Biochemist: The target is a RelE/StbE family addiction module toxin from Lactobacillales: MNKPEFDWGVEFQSYLDSLNEKDLAKFLAVIQRIEVSGIQDSIRKERVKRLEKDLYEIRAQTNEHWLRGCYFQLRGNQYYITHGFSKKSNQTPEKRNSTSKNDSQANHRIA

The starting nanobody, numbered sequentially rather than by an antibody scheme, is: QVQLVETGGGLVQPGGSLRLSCTASGYSFIARGMNWVRQAPGKGLEWLSGINGNGSRIYYVDSVKGRFTISRDNAKNTLYLQMNSLQPDDTAVYFCARSDGWRPSEYSLDYWGQGTQVTVSS

The two are predicted to dock like this:
Amino acid sequence: MNKPEFDWGVEFQSYLDSLNEKDLAKFLAVIQRIEVSGIQDSIRKERVKRLEKDLYEIRAQTNEHWLRGCYFQLRGNQYYITHGFSKKSNQTPEKRNSTSKNDSQANHRIA
Amino acid sequence: QVQLVETGGGLVQPGGSLRLSCTASGYSFIARGMNWVRQAPGKGLEWLSGINGNGSRIYYVDSVKGRFTISRDNAKNTLYLQMNSLQPDDTAVYFCARSDGWRPSEYSLDYWGQGTQVTVSS
Repeated sequence: MNKPEFDWGVEFQSYLDSLNEKDLAKFLAVIQRIEVSGIQDSIRKERVKRLEKDLYEIRAQTNEHWLRGCYFQLRGNQYYITHGFSKKSNQTPEKRNSTSKNDSQANHRIA
Repeated sequence: QVQLVETGGGLVQPGGSLRLSCTASGYSFIARGMNWVRQAPGKGLEWLSGINGNGSRIYYVDSVKGRFTISRDNAKNTLYLQMNSLQPDDTAVYFCARSDGWRPSEYSLDYWGQGTQVTVSS
């Protein structure tokens, strides 16, 4: 049985290092779920979306953010995550008229 | 601010066992590979074993394969090395070290613990 195995370089590592504890734990849990359940099950369960030929997106979310990681198949059961980004998952504008601004913003692009 | 603290070293007879622990703080433990490295008296550093962030990939040098077992408990931010069938030439200071990325690394280790002494002697 060839379970998928994900790896990555400094770009995705820097993204993970920037995440708060809840987002990081969720993203890594989704990656692990994909490794356990396989790519095809993960596409059916919407943990993974095919973006184009040979390019895929890992999808996770928390209450605050949509978390994304783009990857491709490197060889066999080995997969490489090139980069990640976050977007706010709550589209409600400021629910209170408060000056406490949060600096969490998803402003990264897919290459 | 990254800290790695090894414990569990000591004196043991040949054929004995020890379990080393390395408690990590100051970073997201699960996001980085971890490694065990040793230094015998008067010798250089010898990388022994490594484990990636979620524990799905584990590596050993041949000299310890089958005798040593690396593991991690990400809920406790702790790395372990179970050492069985210890021999006098396993006598060394044992260090845990953090990889600069997800995979364990023989070459790119960015933070180290203080080390714990293991002595195998009658």

Structural biologist: Every structure and outcome here is a computed prediction, with no experiment to confirm it.

Biochemist: The first candidate is R57V in the binder's CDR2, where R57 rests against the target's E5 and forms a salt bridge with it. Does predicted binding improve?

Structural biologist: No, it regresses, and the binder can't be placed reliably. Valine is short and uncharged, so losing the reach to that acidic side chain is the likely cause.

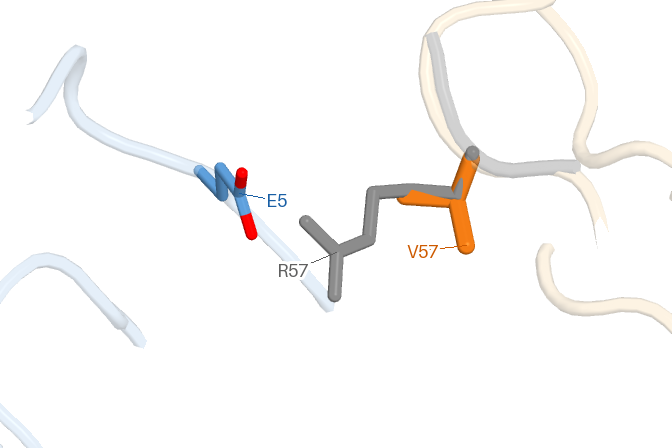
R57V overlaid on the earlier design's pose, with the old side chain gray, the new one orange and target E5 blue. Dashes in these pictures mark polar contacts in a single prediction; a bond that most other predictions lack is treated as absent in the text.

Biochemist: R57G removes that same E5 partner altogether. Is the binder predicted to become less sticky?

Structural biologist: Yes, far less sticky, with no dependable pose. Glycine offers E5 no side chain and may also loosen CDR2.

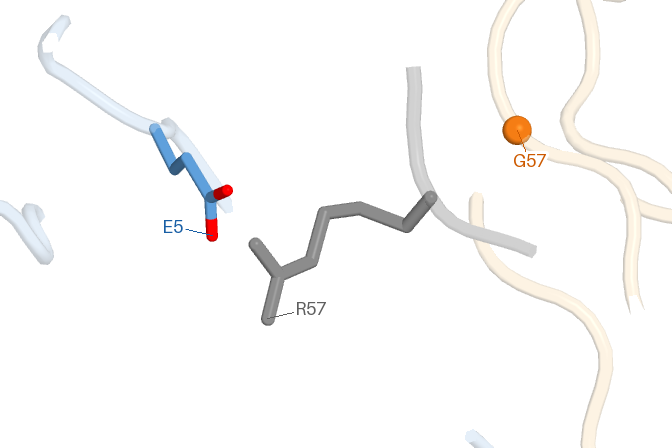
R57G beside target E5.

Biochemist: In CDR3, W102 lies against target W8 and L28. How does W102T fare against the incumbent, still the starting design?

Structural biologist: It fares far worse in the prediction, and its placement is uncertain. Threonine is probably too small and polar to cover that hydrophobic patch.

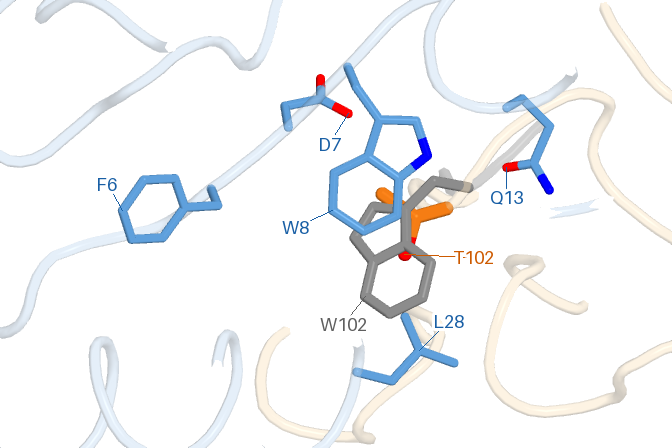
W102T with target F6, D7, W8, Q13 and L28.

Biochemist: R57S swaps the arginine paired with target E5 for a small polar residue. Should we expect it to keep, gain or lose binding?

Structural biologist: It is likely to lose a great deal. No trustworthy pose emerges; a short hydroxyl apparently can't replace arginine's length and charge.

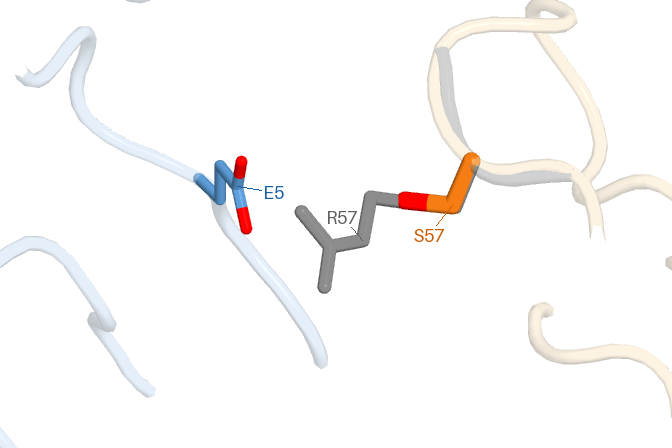
R57S overlaid on the earlier design's pose, near target E5.

Biochemist: W102L puts leucine where tryptophan meets target W8 and L28. Does that weaken predicted binding?

Structural biologist: Yes, greatly, and the docking is unresolved. Hydrophobicity alone seems insufficient without tryptophan's broad, flat ring system.

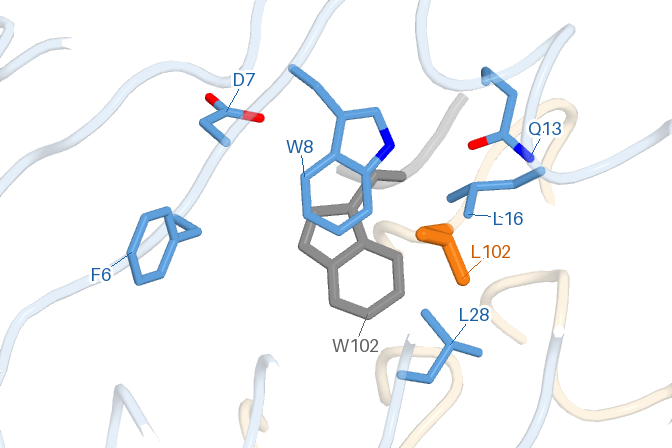
W102L among target F6, D7, W8, Q13, L16 and L28.

Biochemist: In CDR1, S28 only grazes target L24. Is S28K a predicted improvement?

Structural biologist: Yes, and it becomes the incumbent. K28 lies along L24 and hydrogen-bonds to the backbone of target D17 and L19. Lysine's length probably lets its amine reach carbonyls exposed where the helix ends.

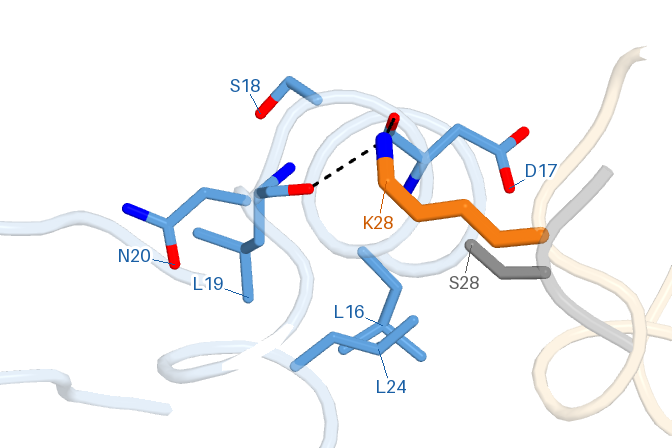
S28K with target L16 through N20 and L24.

Biochemist: D100 in CDR3 brushes target Q13. Does D100H make the modelled binder less sticky?

Structural biologist: No, about equally sticky, so D100 stays. Histidine only skims target V10 and Q13, which suggests that neither side chain contributes much.

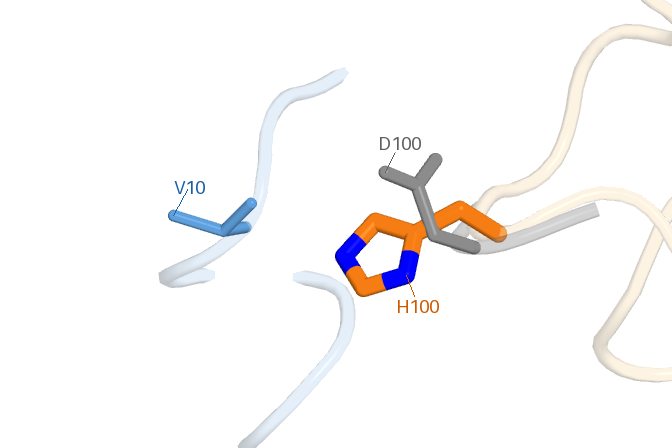
D100H near target V10.

Biochemist: How does R57H, replacing the arginine salt-bridged to target E5, fare against the incumbent?

Structural biologist: It is predicted to fare worse. Histidine hardly reaches E5 and the salt bridge is gone, presumably because it is shorter and mostly neutral.

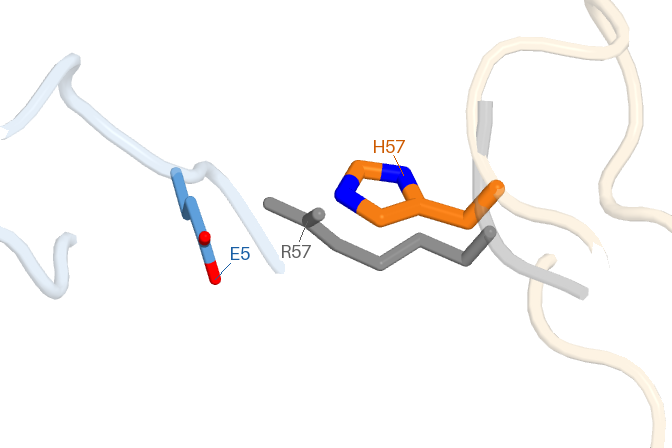
R57H beside target E5.

Biochemist: R103 in CDR3 leans on target D7 and forms a salt bridge with it. Is R103T expected to keep, gain or lose binding?

Structural biologist: It is likely to gain substantially, and it joins S28K in the incumbent. T103 hydrogen-bonds to D7, while binder R57 loses its salt bridge with target E5. Those contacts don't explain so large a gain, though a compact residue may let the loop settle better.

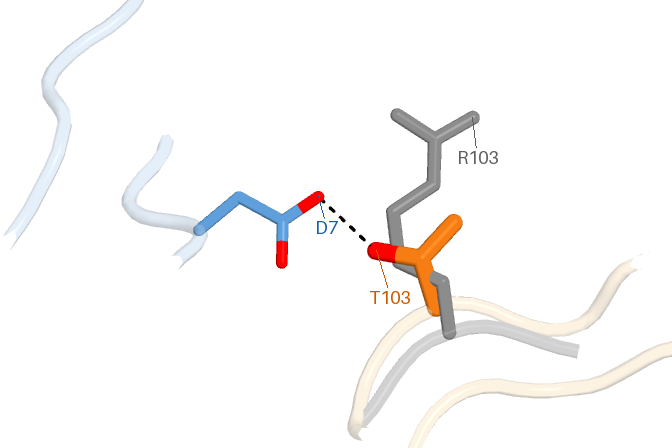
R103T beside target D7.

Biochemist: A31 in CDR1 makes a backbone hydrogen bond to target Q13 and touches target L24. Does A31R make a weaker binder?

Structural biologist: Yes, much weaker by prediction, with no reliable pose. A long, charged side chain may not fit so near L24.

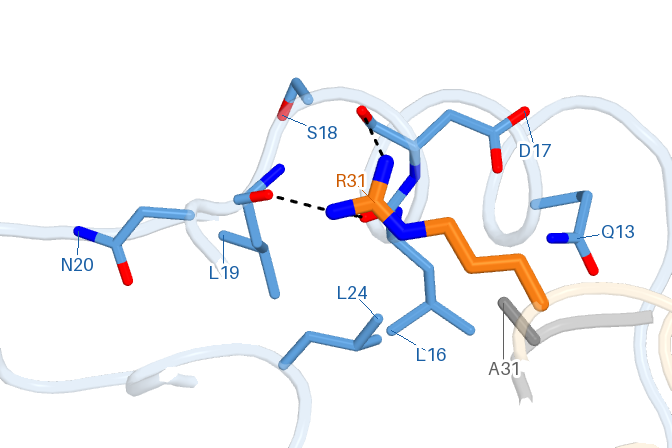
A31R with target Q13, L16 through N20 and L24.

Biochemist: With K28 and T103 in place, is W102L an improvement on the tryptophan that covers target W8 and L28?

Structural biologist: No, it is a large predicted regression, and the binder's position is again unclear. The gains elsewhere apparently can't make up for the missing rings.

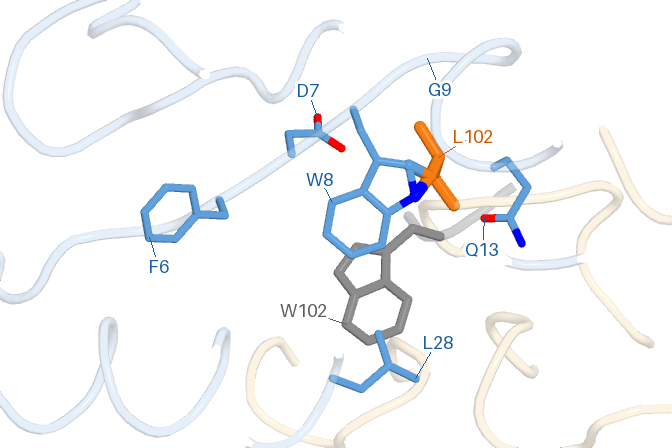
W102L with target F6 through G9, Q13 and L28.

Biochemist: One candidate combines K28S, N54D, D100G and W102Y. K28 holds the target backbone at D17 and L19 and touches L24, while N54 in CDR2 grazes target Q32 and E35. D100 brushes target Q13, and W102 covers target W8 and L28. Is the combination predicted to be less sticky?

Structural biologist: Yes, far less, so the incumbent stands. There is no credible pose, and blame can't be assigned among four mutations. Losing lysine's hydrogen bonds, placing an acid near E35, loosening CDR3 and shrinking the aromatic residue could each contribute.

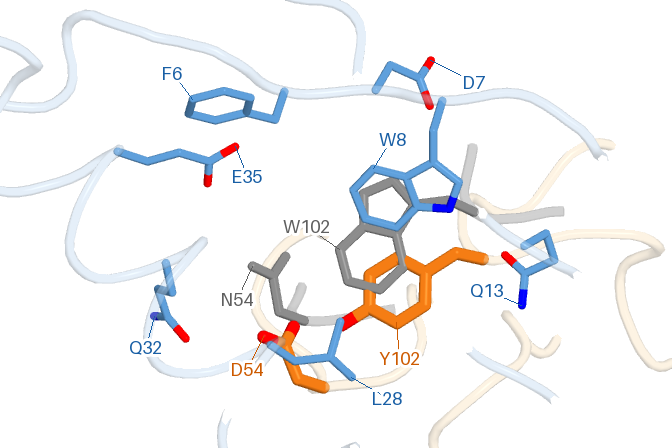
W102Y and N54D with target F6, D7, W8, Q13, L28, Q32 and E35.

Biochemist: I30 in CDR1 now sits against target L24 and L28. How does I30M fare?

Structural biologist: It fares better in the prediction and is carried forward. Methionine keeps both leucines and also reaches target A25. Its longer, unbranched chain probably follows this hydrophobic helix face more easily.

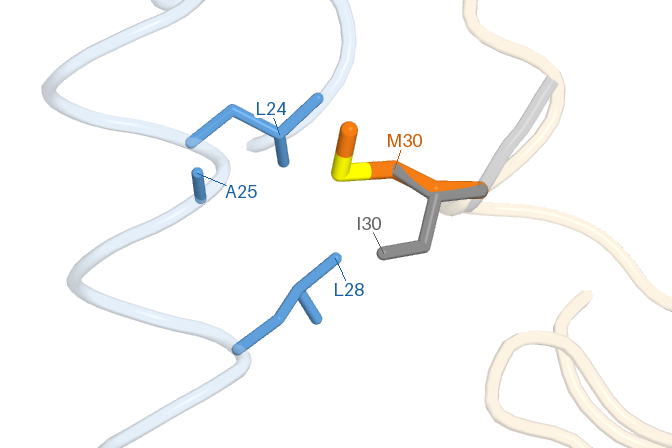
I30M with target L24, A25 and L28.

Biochemist: W102Y alone changes the aromatic residue facing target W8 and L28. Is it expected to keep, gain or lose binding?

Structural biologist: It is likely to lose heavily. Tyrosine still meets both residues, although binder R57 no longer rests on target E5. The contacts hardly account for the size of the loss; perhaps a single ring fills the site less well and shifts the binder.

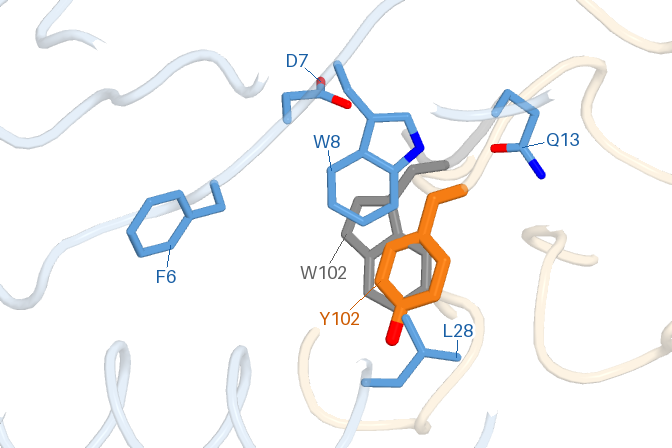
W102Y with target F6, D7, W8, Q13 and L28.

Biochemist: D100 still has only a glancing contact with target Q13. Does D100H weaken the present incumbent?

Structural biologist: No, predicted binding is essentially unchanged, and the mutation isn't kept. Histidine again stays at the fringe of target V10 and Q13, probably too peripheral to matter.

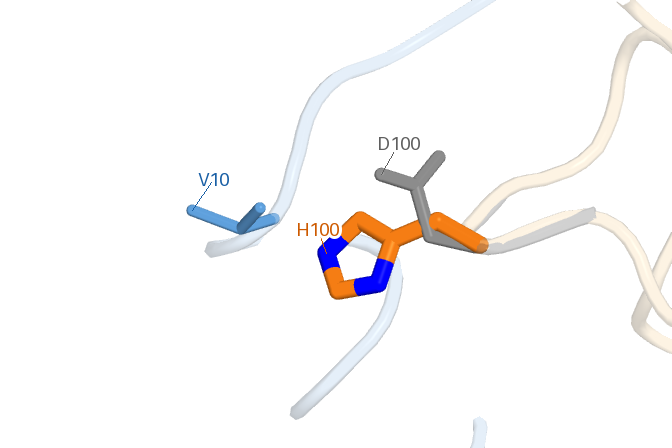
D100H alongside target V10.

Biochemist: Another candidate combines A31I and R32Y in CDR1 with D100H and G101L in CDR3. A31 touches target L24 and has its backbone hydrogen bond to target Q13. R32 lies against Q13 and forms a salt bridge with target D17, while D100 and G101 merely brush Q13. Is this an improvement?

Structural biologist: Yes, a predicted improvement, and all four enter the incumbent. I31 keeps the backbone bond and nestles against target L16, D17 and L24. Y32 stays against Q13 and hydrogen-bonds to D17. L101 covers target G9, V10 and Q13, while H100 remains marginal. Elsewhere, binder W102 gains a backbone hydrogen bond to Q13, and M30 loses its contact with target A25.

The added packing at 31 and 101 is a plausible cause, but no single mutation can take the credit. Only D100H appears alone in other candidates, where it makes little difference.

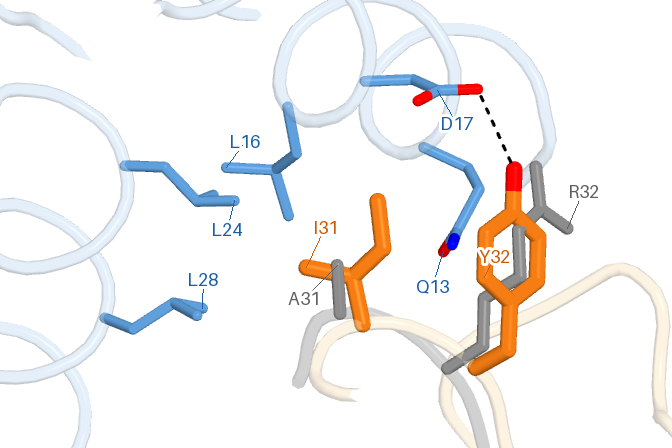
A31I and R32Y with target Q13, L16, D17, L24 and L28.

Biochemist: In this incumbent, R57 rests on target E5, hydrogen-bonds to the backbone of target F6 and forms a salt bridge with target E35. Does R57V make it less sticky?

Structural biologist: Yes, it is predicted to be less sticky, so R57 stays. Valine makes no consistent contact with the target, presumably for lack of reach and charge. Binder K28 gains a salt bridge with target D17, which apparently doesn't compensate.

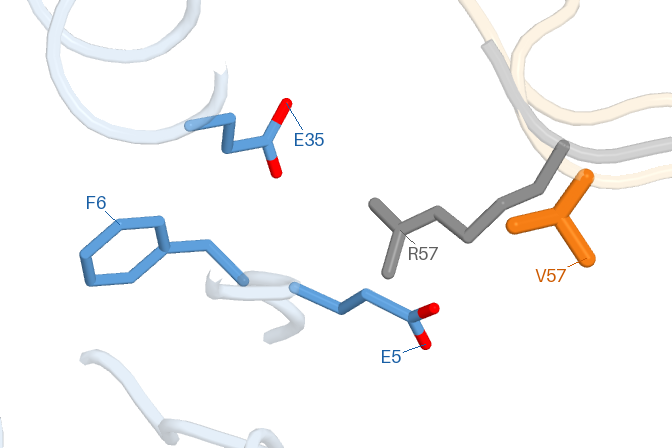
R57V with target E5, F6 and E35.

Biochemist: Which design is best overall?

Structural biologist: The one carrying S28K, I30M, A31I, R32Y, D100H, G101L and R103T. It is predicted to bind far better than the start, and its interface is modelled with confidence. Its sequence is: QVQLVETGGGLVQPGGSLRLSCTASGYKFMIYGMNWVRQAPGKGLEWLSGINGNGSRIYYVDSVKGRFTISRDNAKNTLYLQMNSLQPDDTAVYFCARSHLWTPSEYSLDYWGQGTQVTVSS

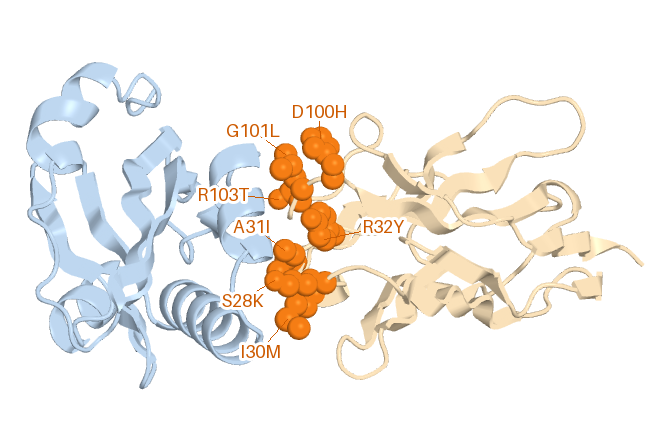
The whole final complex, with the target pale blue, the binder pale orange and side chains that differ from the start as orange spheres.

Biochemist: What does this target want from a binder?

Structural biologist: The predictions favor tryptophan at binder position 102, against target W8 and L28, and arginine at 57, long and positive enough to engage the acidic region around target E5 and E35.

In CDR1, they favor lysine at 28 to reach the target backbone at D17 and L19, and a flexible hydrophobic methionine at 30 against target L24 and L28. In CDR3, a compact threonine at 103 suits target D7 much better than arginine, so a salt bridge isn't automatically the best choice. Binder I31, Y32 and L101 are favored as part of a group, supplying hydrophobic bulk and hydrogen bonds around target Q13 and D17. Position 100 accepts aspartate or histidine about equally.

The predictions argue against threonine, leucine or even tyrosine at 102, against glycine, serine, valine or histidine at 57, and against arginine at 31.